Swapping residues in a minibinder for a bacterial DNA breaking-rejoining protein

Target, a bacterial DNA breaking-rejoining protein: MTRLFLSLVAALLAANTVLADDIRTERVRFHKGASSATVEGRIRGYESVDYLLGAREGQLMNVSMATDNRSNYFNVIAPGKTNEAMFIGSISGNQFEGTLPASGDYKIRVYLMRNAARRDEAAKYRLEMIVN

Starting minibinder: DDKEIEKALLEALKKAEEKFGVKSKESEKEVLEKFKKNPYDAVLVNVISKDGKPLYVYLELDGNTKENKFNAYLLDKDKKVLAA

Structure prediction before any mutation:
């Protein structure tokens, strides 16, 4: 009785607050003196991850991803934008190079395209990021 | 469900045309046929700007939600993002 009541309350609270998609956020930190970082990760289904990368206007950013799923891509989202990408991996592939238009936190959003997400596919990936 | 996704696609295209100041060079039937054949639930639509510049509108079904929501992007002829 008590466990069932607590479970029911938790479910009701979750139902009242869970109307938004969950995007995990991970800060990218360079080792002291480094200008690059590598991250390995996994996503499944509708999951996505935002890798936050601090950079300044005029710097050159390079991002590349190796992955085991052909529907796994990344986008680059400039500071101050929530979802508007300046680079779309599903169009241009898993390699970005660009001079940065603004200073602040860039989001490198790793995701599965809808075809793979709806089939609950998984991706294991390696993301390499360079800011000069 | 498929019909709801197709309706959402055509609505997203119309909104993108208004937002970006472009007009599709492809009929709704042609756009739907391209979408159905695309293995990634996306479509690249040939459009033309008001000053006659050929561009693309890229529409993709959002992979981060179960809702039938399309992301829309305006691309130049080299497929670089001009607007979103």
């Amino acid at each position: 009785m008590t466990r069932l009541f607590l479970s029911l309350v938790a479910a009701l609270l979750a139902a009242n607050t869970v109307l938004a998609d969950d995007i995990r956020t991970e800060r990218v930190r360079f080792h002291k003196g480094a200008s690059s970082a590598t991250v390995e990760g996994r996503i499944r289904g509708y999951e996505s991850v935002d890798y936050l990368l601090g950079a300044r206007e005029g710097q050159l950013m390079n991002v590349s991803m190796a992955t085991d799923n052909r529907s796994n891509y990344f986008n680059v989202i400039a500071p101050g934008k929530t979802n508007e990408a300046m680079f779309i991996g599903s169009i241009s592939g898993n390699q970005f190079e660009g001079t940065l238009p603004a200073s602040g936190d860039y989001k490198i959003r790793v995701y599965l395209m809808r075809n793979a997400a709806r089939r609950d596919e998984a991706a294991k990936y390696r993301l390499e990021m360079i800011v000069n | 469900d498929d019909k709801e996704i197709e309706k959402a696609l055509l609505e997203a295209l119309k909104k993108a045309e208004e937002k970006f100041g472009v007009k599709s060079k492809e009929s709704e039937k042609e756009v739907l046929e391209k979408f159905k054949k695309n293995p990634y639930d996306a479509v690249l639509v040939n459009v033309i700007s008001k000053d006659g510049k050929p561009l693309y509108v890229y529409l993709e079904l959002d992979g981060n939600t179960k809702e039938n929501k399309f992301n829309a992007y305006l691309l130049d002829k080299d497929k670089k993002v001009l607007a979103a």

Every structure and binding outcome here is a computer prediction, not a measurement.

1. The starting design is the first template, the design a swap is made in and compared with. Its Gly63 lies in a loop, grazing target Gly45, Tyr46, Leu112, Met113, Arg114 and Ala117. Does predicted binding survive G63T intact? Result: No, it weakens. Thr63 rests against target Met113 and Arg114, but binder Asn64 loses its hydrogen bond to target Ser48, and binder Thr65 its backbone bond to Arg114. A branched side chain probably distorts a loop that relies on glycine's small size and flexibility.

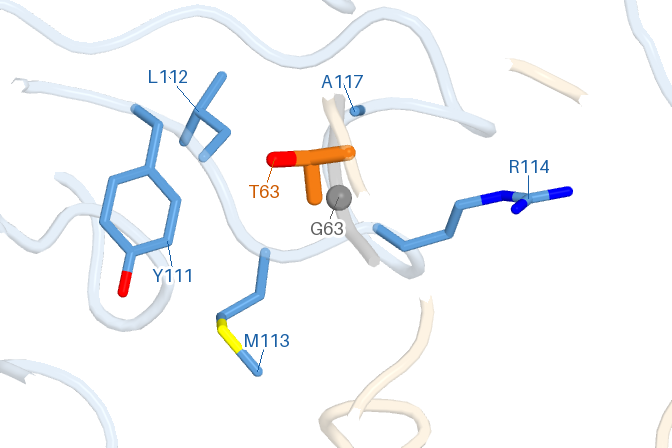
G63T near target Leu112, Met113 and Arg114, with the old side chain gray, the new one orange and target residues blue, as in all close-ups. In every panel, a dashed line is a polar contact in that particular model; the description keeps to bonds found in a majority of the models.

2. Binder Tyr58, on the third strand, hydrogen-bonds to target Ser90 and leans on Ile91. Binder loop residues Glu67 and Asn68 both hydrogen-bond to target Arg114, Glu67 through its backbone. With Y58G+E67T+N68L, would you expect a stronger or weaker binder? Result: Much weaker, by prediction. Gly58 only brushes Ile91, and the other two positions lose steady contact with the target. Stripping two patches at once plausibly explains the drop, though the swaps cannot be judged separately.

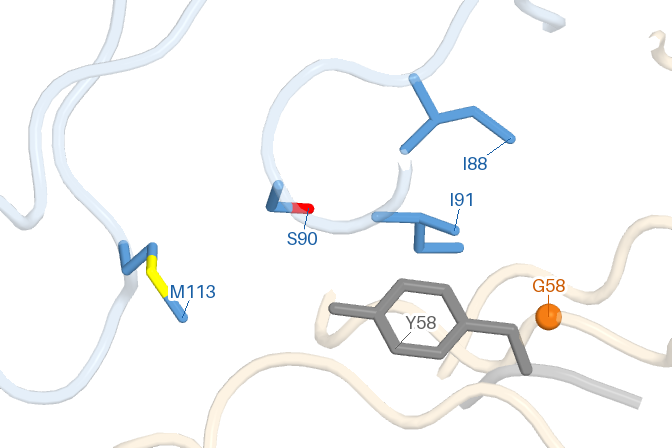
Y58G with target Ile88, Ser90, Ile91 and Met113.

3. Leu61, on the binder's third strand, lies against target Arg114. If L61D were the only difference from the template, would predicted binding remain the same? Result: No, it would fall sharply. Asp61 forms a salt bridge with Arg114, yet binder Asp62 loses its backbone bond to that arginine and binder Val81 leaves target Met86. The new charge pair apparently cannot replace leucine's nonpolar bulk.

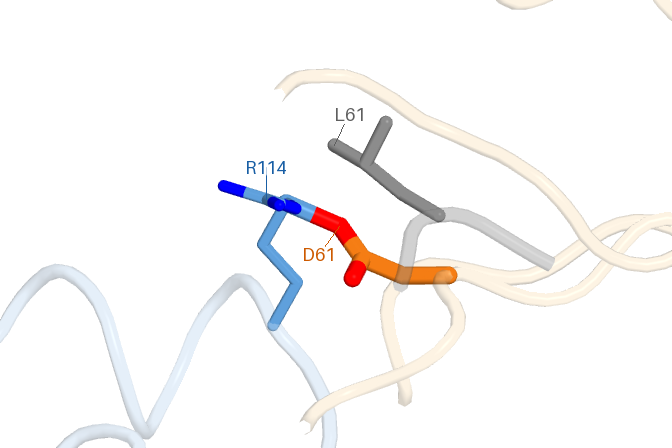
L61D beside target Arg114.

4. Glu60, on the same binder strand, hydrogen-bonds to target Ser90. True or false: E60R changes predicted binding very little. Result: False; it deteriorates severely. The binder can no longer be placed reliably, so there are no new contacts to read. Arginine is longer, oppositely charged and unable to accept a hydrogen bond through its side chain, any of which could matter beside the serine.

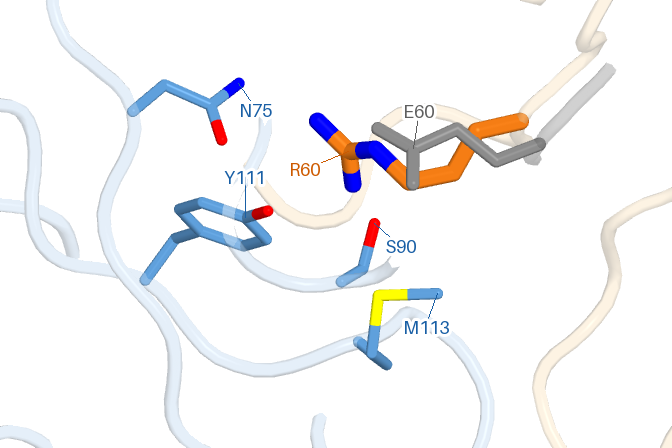
E60R with target Asn75, Ser90, Tyr111 and Met113.

5. Binder Tyr73, on the fourth strand, covers target Ala85 and Ile88. Would Y73K be a predicted gain or loss for binding? Result: A large loss. No dependable arrangement of the complex emerges. A flexible, charged lysine is probably a poor substitute for a broad ring over these nonpolar side chains.

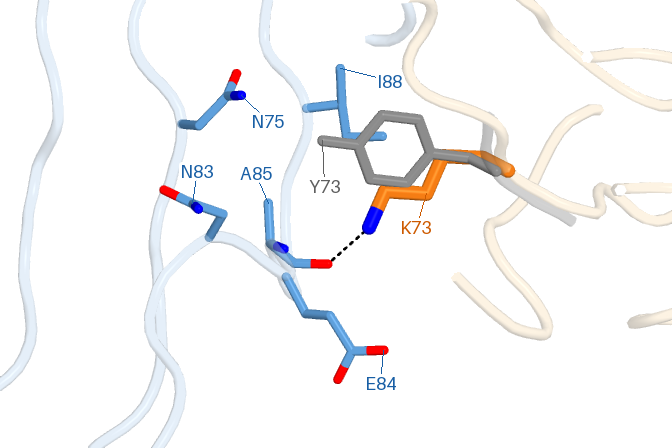
Y73K with target Asn83, Glu84, Ala85 and Ile88.

6. Binder loop residue Asp41 rests on target Asn115, hydrogen-bonds to its backbone and forms a salt bridge with Arg118. Binder Ala42 skims target Met113, and binder Thr65 makes a backbone bond to target Arg114. What verdict would you give D41G+A42I+T65I? Result: Very unfavourable; predicted binding plunges. The binder's position becomes uncertain. Removing the aspartate's polar contacts is one possible cause, and crowding by either isoleucine is another.

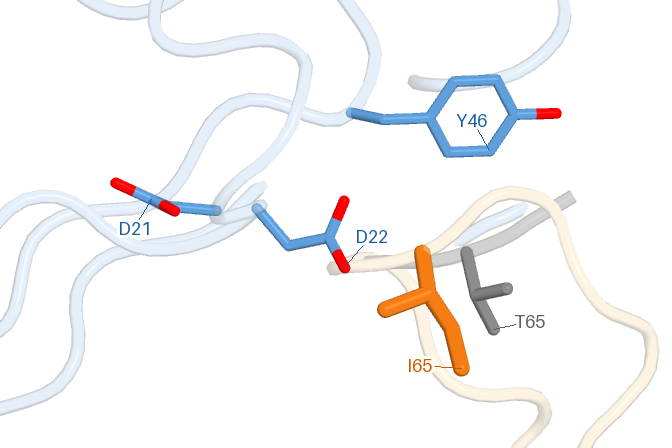
T65I with target Asp21, Asp22 and Tyr46.

7. Binder Tyr40 sits in a loop against target Ser71 and Met113. On the binder's strands, Leu44 just reaches target Ile91, while Tyr58 contacts Ile91 and bonds to Ser90. Does modelled binding come through Y40F+L44M+Y58D intact? Result: No, it weakens. Phe40 keeps the old ring's contacts, and Met44 and Asp58 both meet Ile91, but position 58 no longer bonds to Ser90. Binder Asn68 also releases target Arg114. As in round 2, losing Tyr58 is a reasonable suspect, although it is never changed alone.

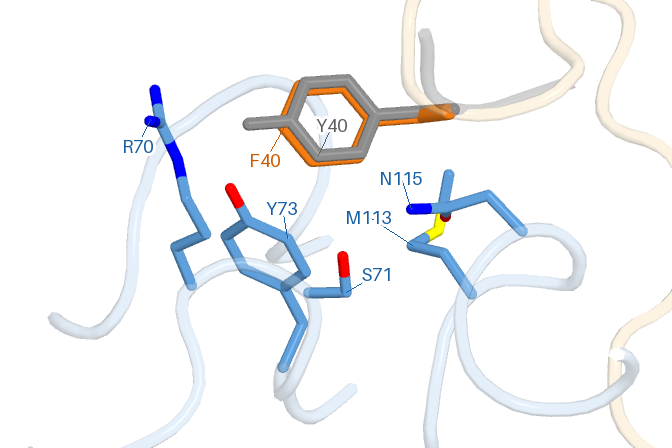
Y40F with target Ser71, Met113 and Asn115.

8. Binder Tyr73 lies over target Ala85 and Ile88, while binder loop residues Lys79 and Ala84 touch target Ile91 and Glu84, respectively. Would you call Y73V+K79A+A84I a stronger or weaker binder? Result: Far weaker, according to the prediction. No trustworthy complex is found. Round 5 suggests that losing the tyrosine ring could be enough, but the other swaps may contribute.

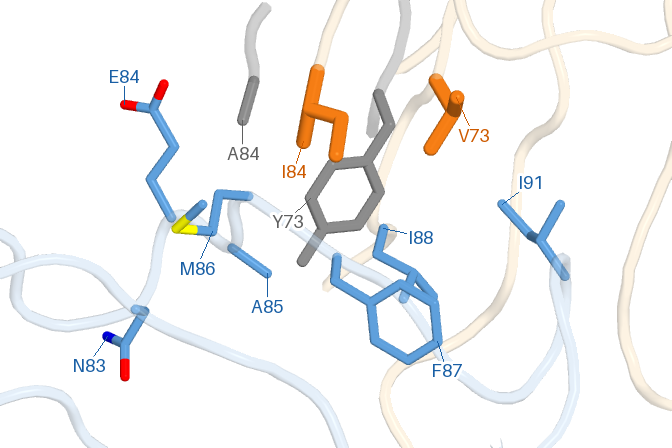
A84I and Y73V with target Glu84, Ala85, Met86 and Ile88.

9. Binder Glu60 bonds to target Ser90, the backbone of binder Asp62 bonds to target Arg114, and binder Leu75 touches target Ile91. If E60K+D62E+L75V were the only difference from the template, would computed binding stay the same? Result: No, it would decrease greatly. The binder shifts: Lys60 meets Ile91, Glu62 meets Ile88 and Ile91, and Val75 has no lasting contact. Links to target Ser48, Asn115 and Arg118 also go. A positive charge at position 60 may be responsible, as round 4 suggests, but is not isolated here.

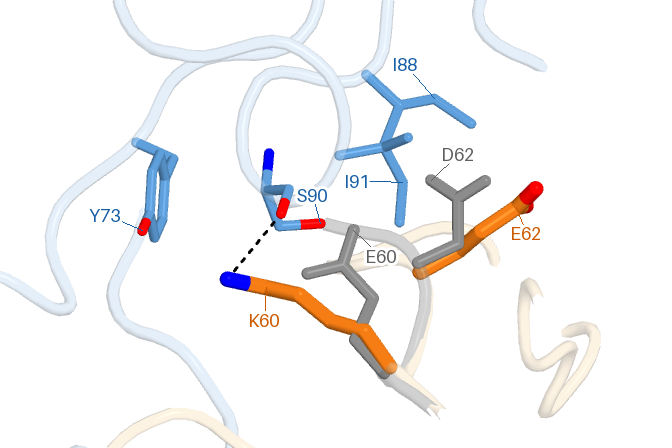
E60K and D62E with target Ile88, Ser90 and Ile91, the old binder overlaid on the new pose.

10. Binder Leu61 flanks target Arg114. True or false: L61E makes little difference to predicted binding. Result: False; it worsens greatly. Glu61 forms salt bridges with target Arg114 and Arg118, while binder Val81 again loses target Met86. Both acids fare badly here despite pairing with arginine. Leucine may support the binder's local shape, and a partly buried charge would also pay a price for shedding water.

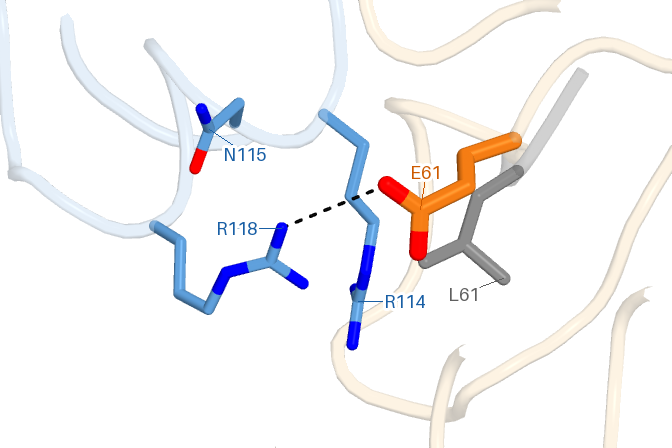
L61E with target Arg114, Asn115 and Arg118.

11. Ala84, the binder's last residue, touches target Glu84. Would A84S be a gain or a loss for predicted binding? Result: Neither; it is about level, and the template stays. Ser84 hydrogen-bonds to the backbone of target Ala85, while binder Tyr73 loses contact with that alanine. The two effects may cancel, or a bond at the chain's end may be worth little.

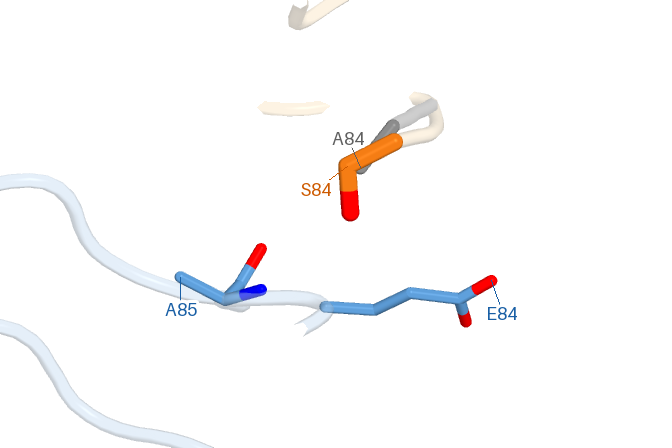
A84S with target Glu84 and Ala85.

12. Binder loop residue Asn64 hydrogen-bonds to target Ser48. What verdict would you give N64L? Result: Favourable; predicted binding goes up, and this design becomes the template. Leu64 gives up the hydrogen bond but nestles against target Ile23 and Ser48. Covering nonpolar surface is probably worth more here than a polar bond that water can also supply.

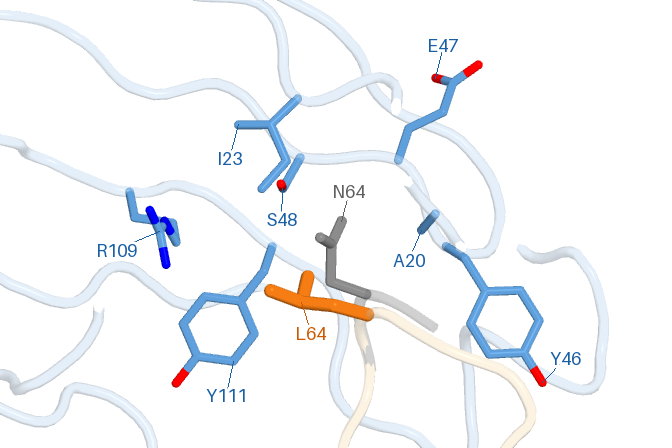
N64L with target Ile23, Tyr46, Ser48 and Tyr111.

13. Binder Lys15 in the first helix, Glu26 in a loop and Ala72 on the fourth strand have no regular contact with the target. Does predicted binding survive K15E+E26L+A72I? Result: Yes, and it improves, so all three swaps join the template. None of the new residues contacts the target consistently either, though binder Glu60 now also touches target Met113. The contacts do not explain the gain well. A steadier fold is possible, but no single swap can be credited.

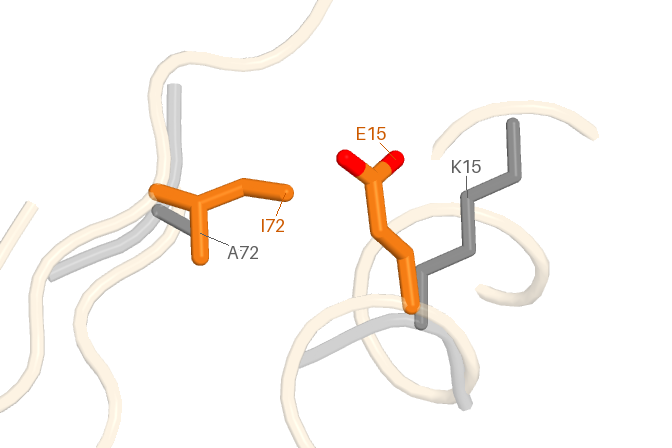
K15E and A72I, with no target residue close enough to draw.

14. Binder Glu60 now both bonds to target Ser90 and lies along Met113. With E60D, would you expect a stronger or weaker binder? Result: Much weaker in the model. Asp60 hardly reaches either residue, and binder Leu64 slips off target Ser48. The charge is unchanged, so glutamate's extra carbon seems necessary to deliver the acid group to the serine.

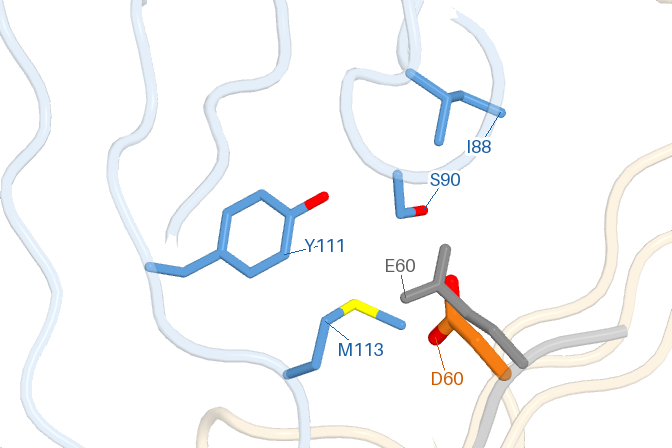
E60D with target Ile88, Ser90, Tyr111 and Met113.

15. Binder loop residue Asp62 bonds to target Arg114 through its backbone. If D62Y were the only change to the template, would predicted binding remain the same? Result: No, it would drop steeply. Tyr62 keeps that bond, but binder Thr65 loses its own to Arg114, and binder Leu64 parts from target Ser48. The short aspartate may help shape the loop, so a side chain can matter even when the backbone makes the contact.

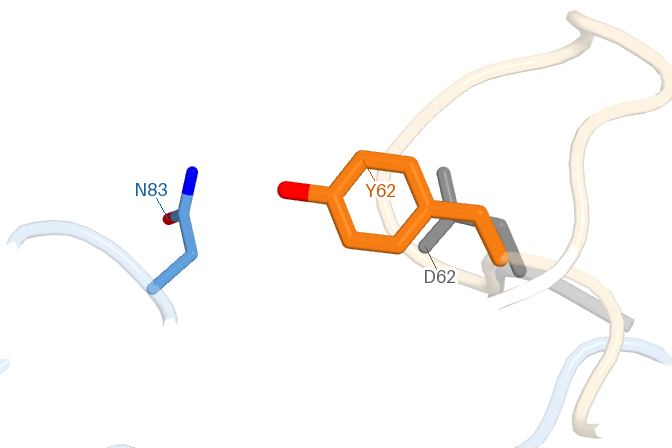
D62Y near target Asn83.

16. Binder Glu60 reaches target Ser90 and Met113. True or false: E60M leaves modelled binding nearly unchanged. Result: False; it deteriorates. Met60 settles against target Tyr111 and Met113, but the Ser90 bond is gone, as is binder Leu64's contact with target Ser48. Nonpolar contact may soften the loss, which is smaller than with aspartate. Of the residues tried, only glutamate appears to combine the right reach and bonding group.

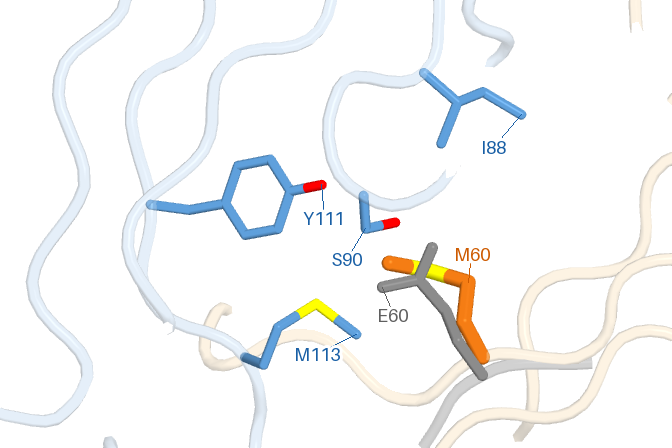
E60M with target Ile88, Ser90, Tyr111 and Met113.

17. Binder Tyr40 rests its ring on target Ser71 and Met113. Would Y40G be a predicted gain or loss for binding? Result: A gain, and the swap enters the template. The backbones of binder Gly40 and Pro39 now hydrogen-bond to target Asn115, and binder Asp41 moves against target Met113. Asp41's salt bridge to target Arg118 and binder Thr65's bond to target Arg114 are lost. Removing the ring, which phenylalanine retained in round 7, probably lets the loop fit more closely around Asn115.

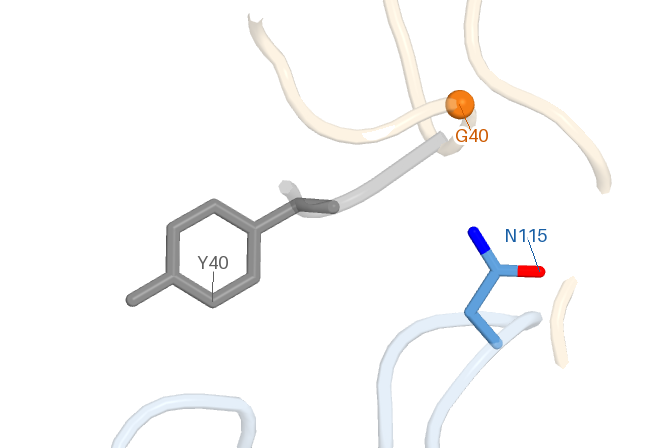
Y40G beside target Asn115, the old binder overlaid on the new pose.

18. Val31 and Leu32, in the binder's second helix, make no steady contact with the target, and binder Gly63 lightly touches target Tyr46, Leu112, Met113, Arg114 and Ala117. What verdict would you give V31I+L32I+G63T? Result: Strongly unfavourable; predicted binding falls a long way. The isoleucines stay clear of the target. Thr63 presses on Met113, while binder Leu64 loses target Ser48 and Tyr111. This echoes the loop disturbance of round 1, though the helix swaps may add to it.

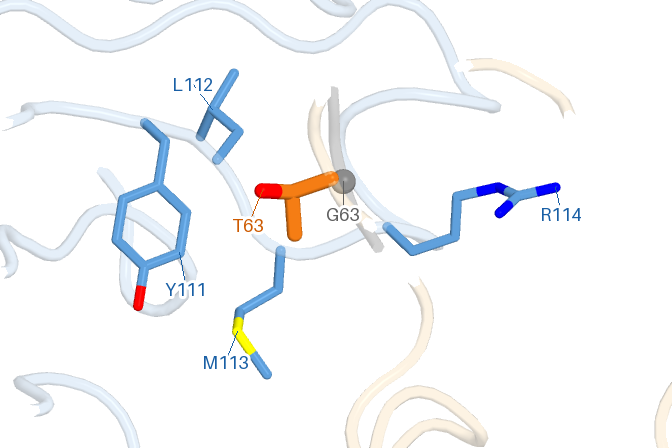
G63T with target Tyr111, Leu112, Met113 and Arg114.

19. Binder Lys25 has no persistent target contact, binder Gly63 skims the target's surface around Met113, and binder Leu64 sits against target Ile23, Ser48 and Tyr111. Does predicted binding survive K25T+G63S+L64S intact? Result: No, it weakens. Thr25 remains out of contact. Ser63 bonds to the backbone of target Leu112 and touches Met113 and Arg114, while Ser64 trades leucine's partners for target Asp21. Binder Gly40 also loses its bond to target Asn115. Earlier rounds suggest that giving up either Gly63 or Leu64 could account for the decline.

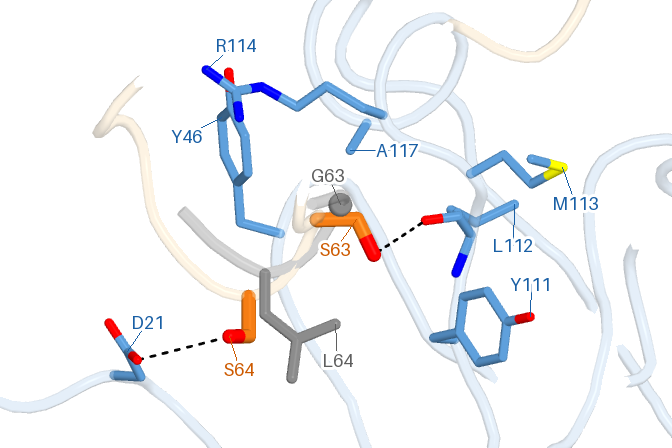
G63S and L64S with target Asp21, Leu112, Met113 and Arg114.

The best design overall is the template from round 17, carrying K15E+E26L+Y40G+N64L+A72I. Its predicted binding is far better than the starting design's, and its interface is modelled with confidence.

Final minibinder: DDKEIEKALLEALKEAEEKFGVKSKLSEKEVLEKFKKNPGDAVLVNVISKDGKPLYVYLELDGLTKENKFNIYLLDKDKKVLAA

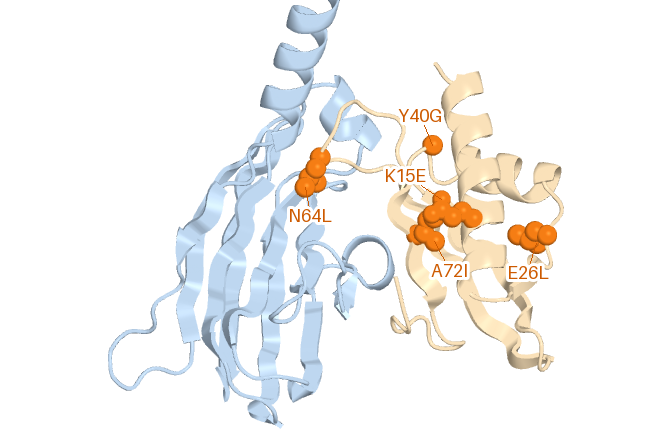
The whole final complex, with the target pale blue, the binder pale orange and side chains that differ from the start as orange spheres.

What does this target want from a binder? Around target Arg114, the predictions favor hydrogen bonds from the backbones of binder Lys66 and Glu67 and from Asn68, with nonpolar Leu61 alongside. That loop does best with a short aspartate at 62, glycine at 63 and a leucine at 64 that covers target Ile23, Ser48 and Tyr111. At target Asn115, they favor a close approach by binder Pro39, Gly40 and Asp41, with no ring at position 40.

At target Ser90, the preferred partners are binder Glu60, with its full length and acid group, and Tyr58, although the tyrosine is only ever replaced alongside other swaps. The target's nonpolar stretch of Ala85, Met86, Ile88 and Ile91 is covered by binder Tyr58, Tyr73, Leu75, Lys79 and Val81, with the clearest evidence for the ring at 73. Binder position 84 accepts alanine or serine.

The predictions argue against acids at binder position 61, even with target arginines within reach; against shorter, nonpolar or positive residues at 60; and against added bulk at 62 or 63. A new salt bridge or hydrogen bond is best judged together with the neighbouring contacts it costs.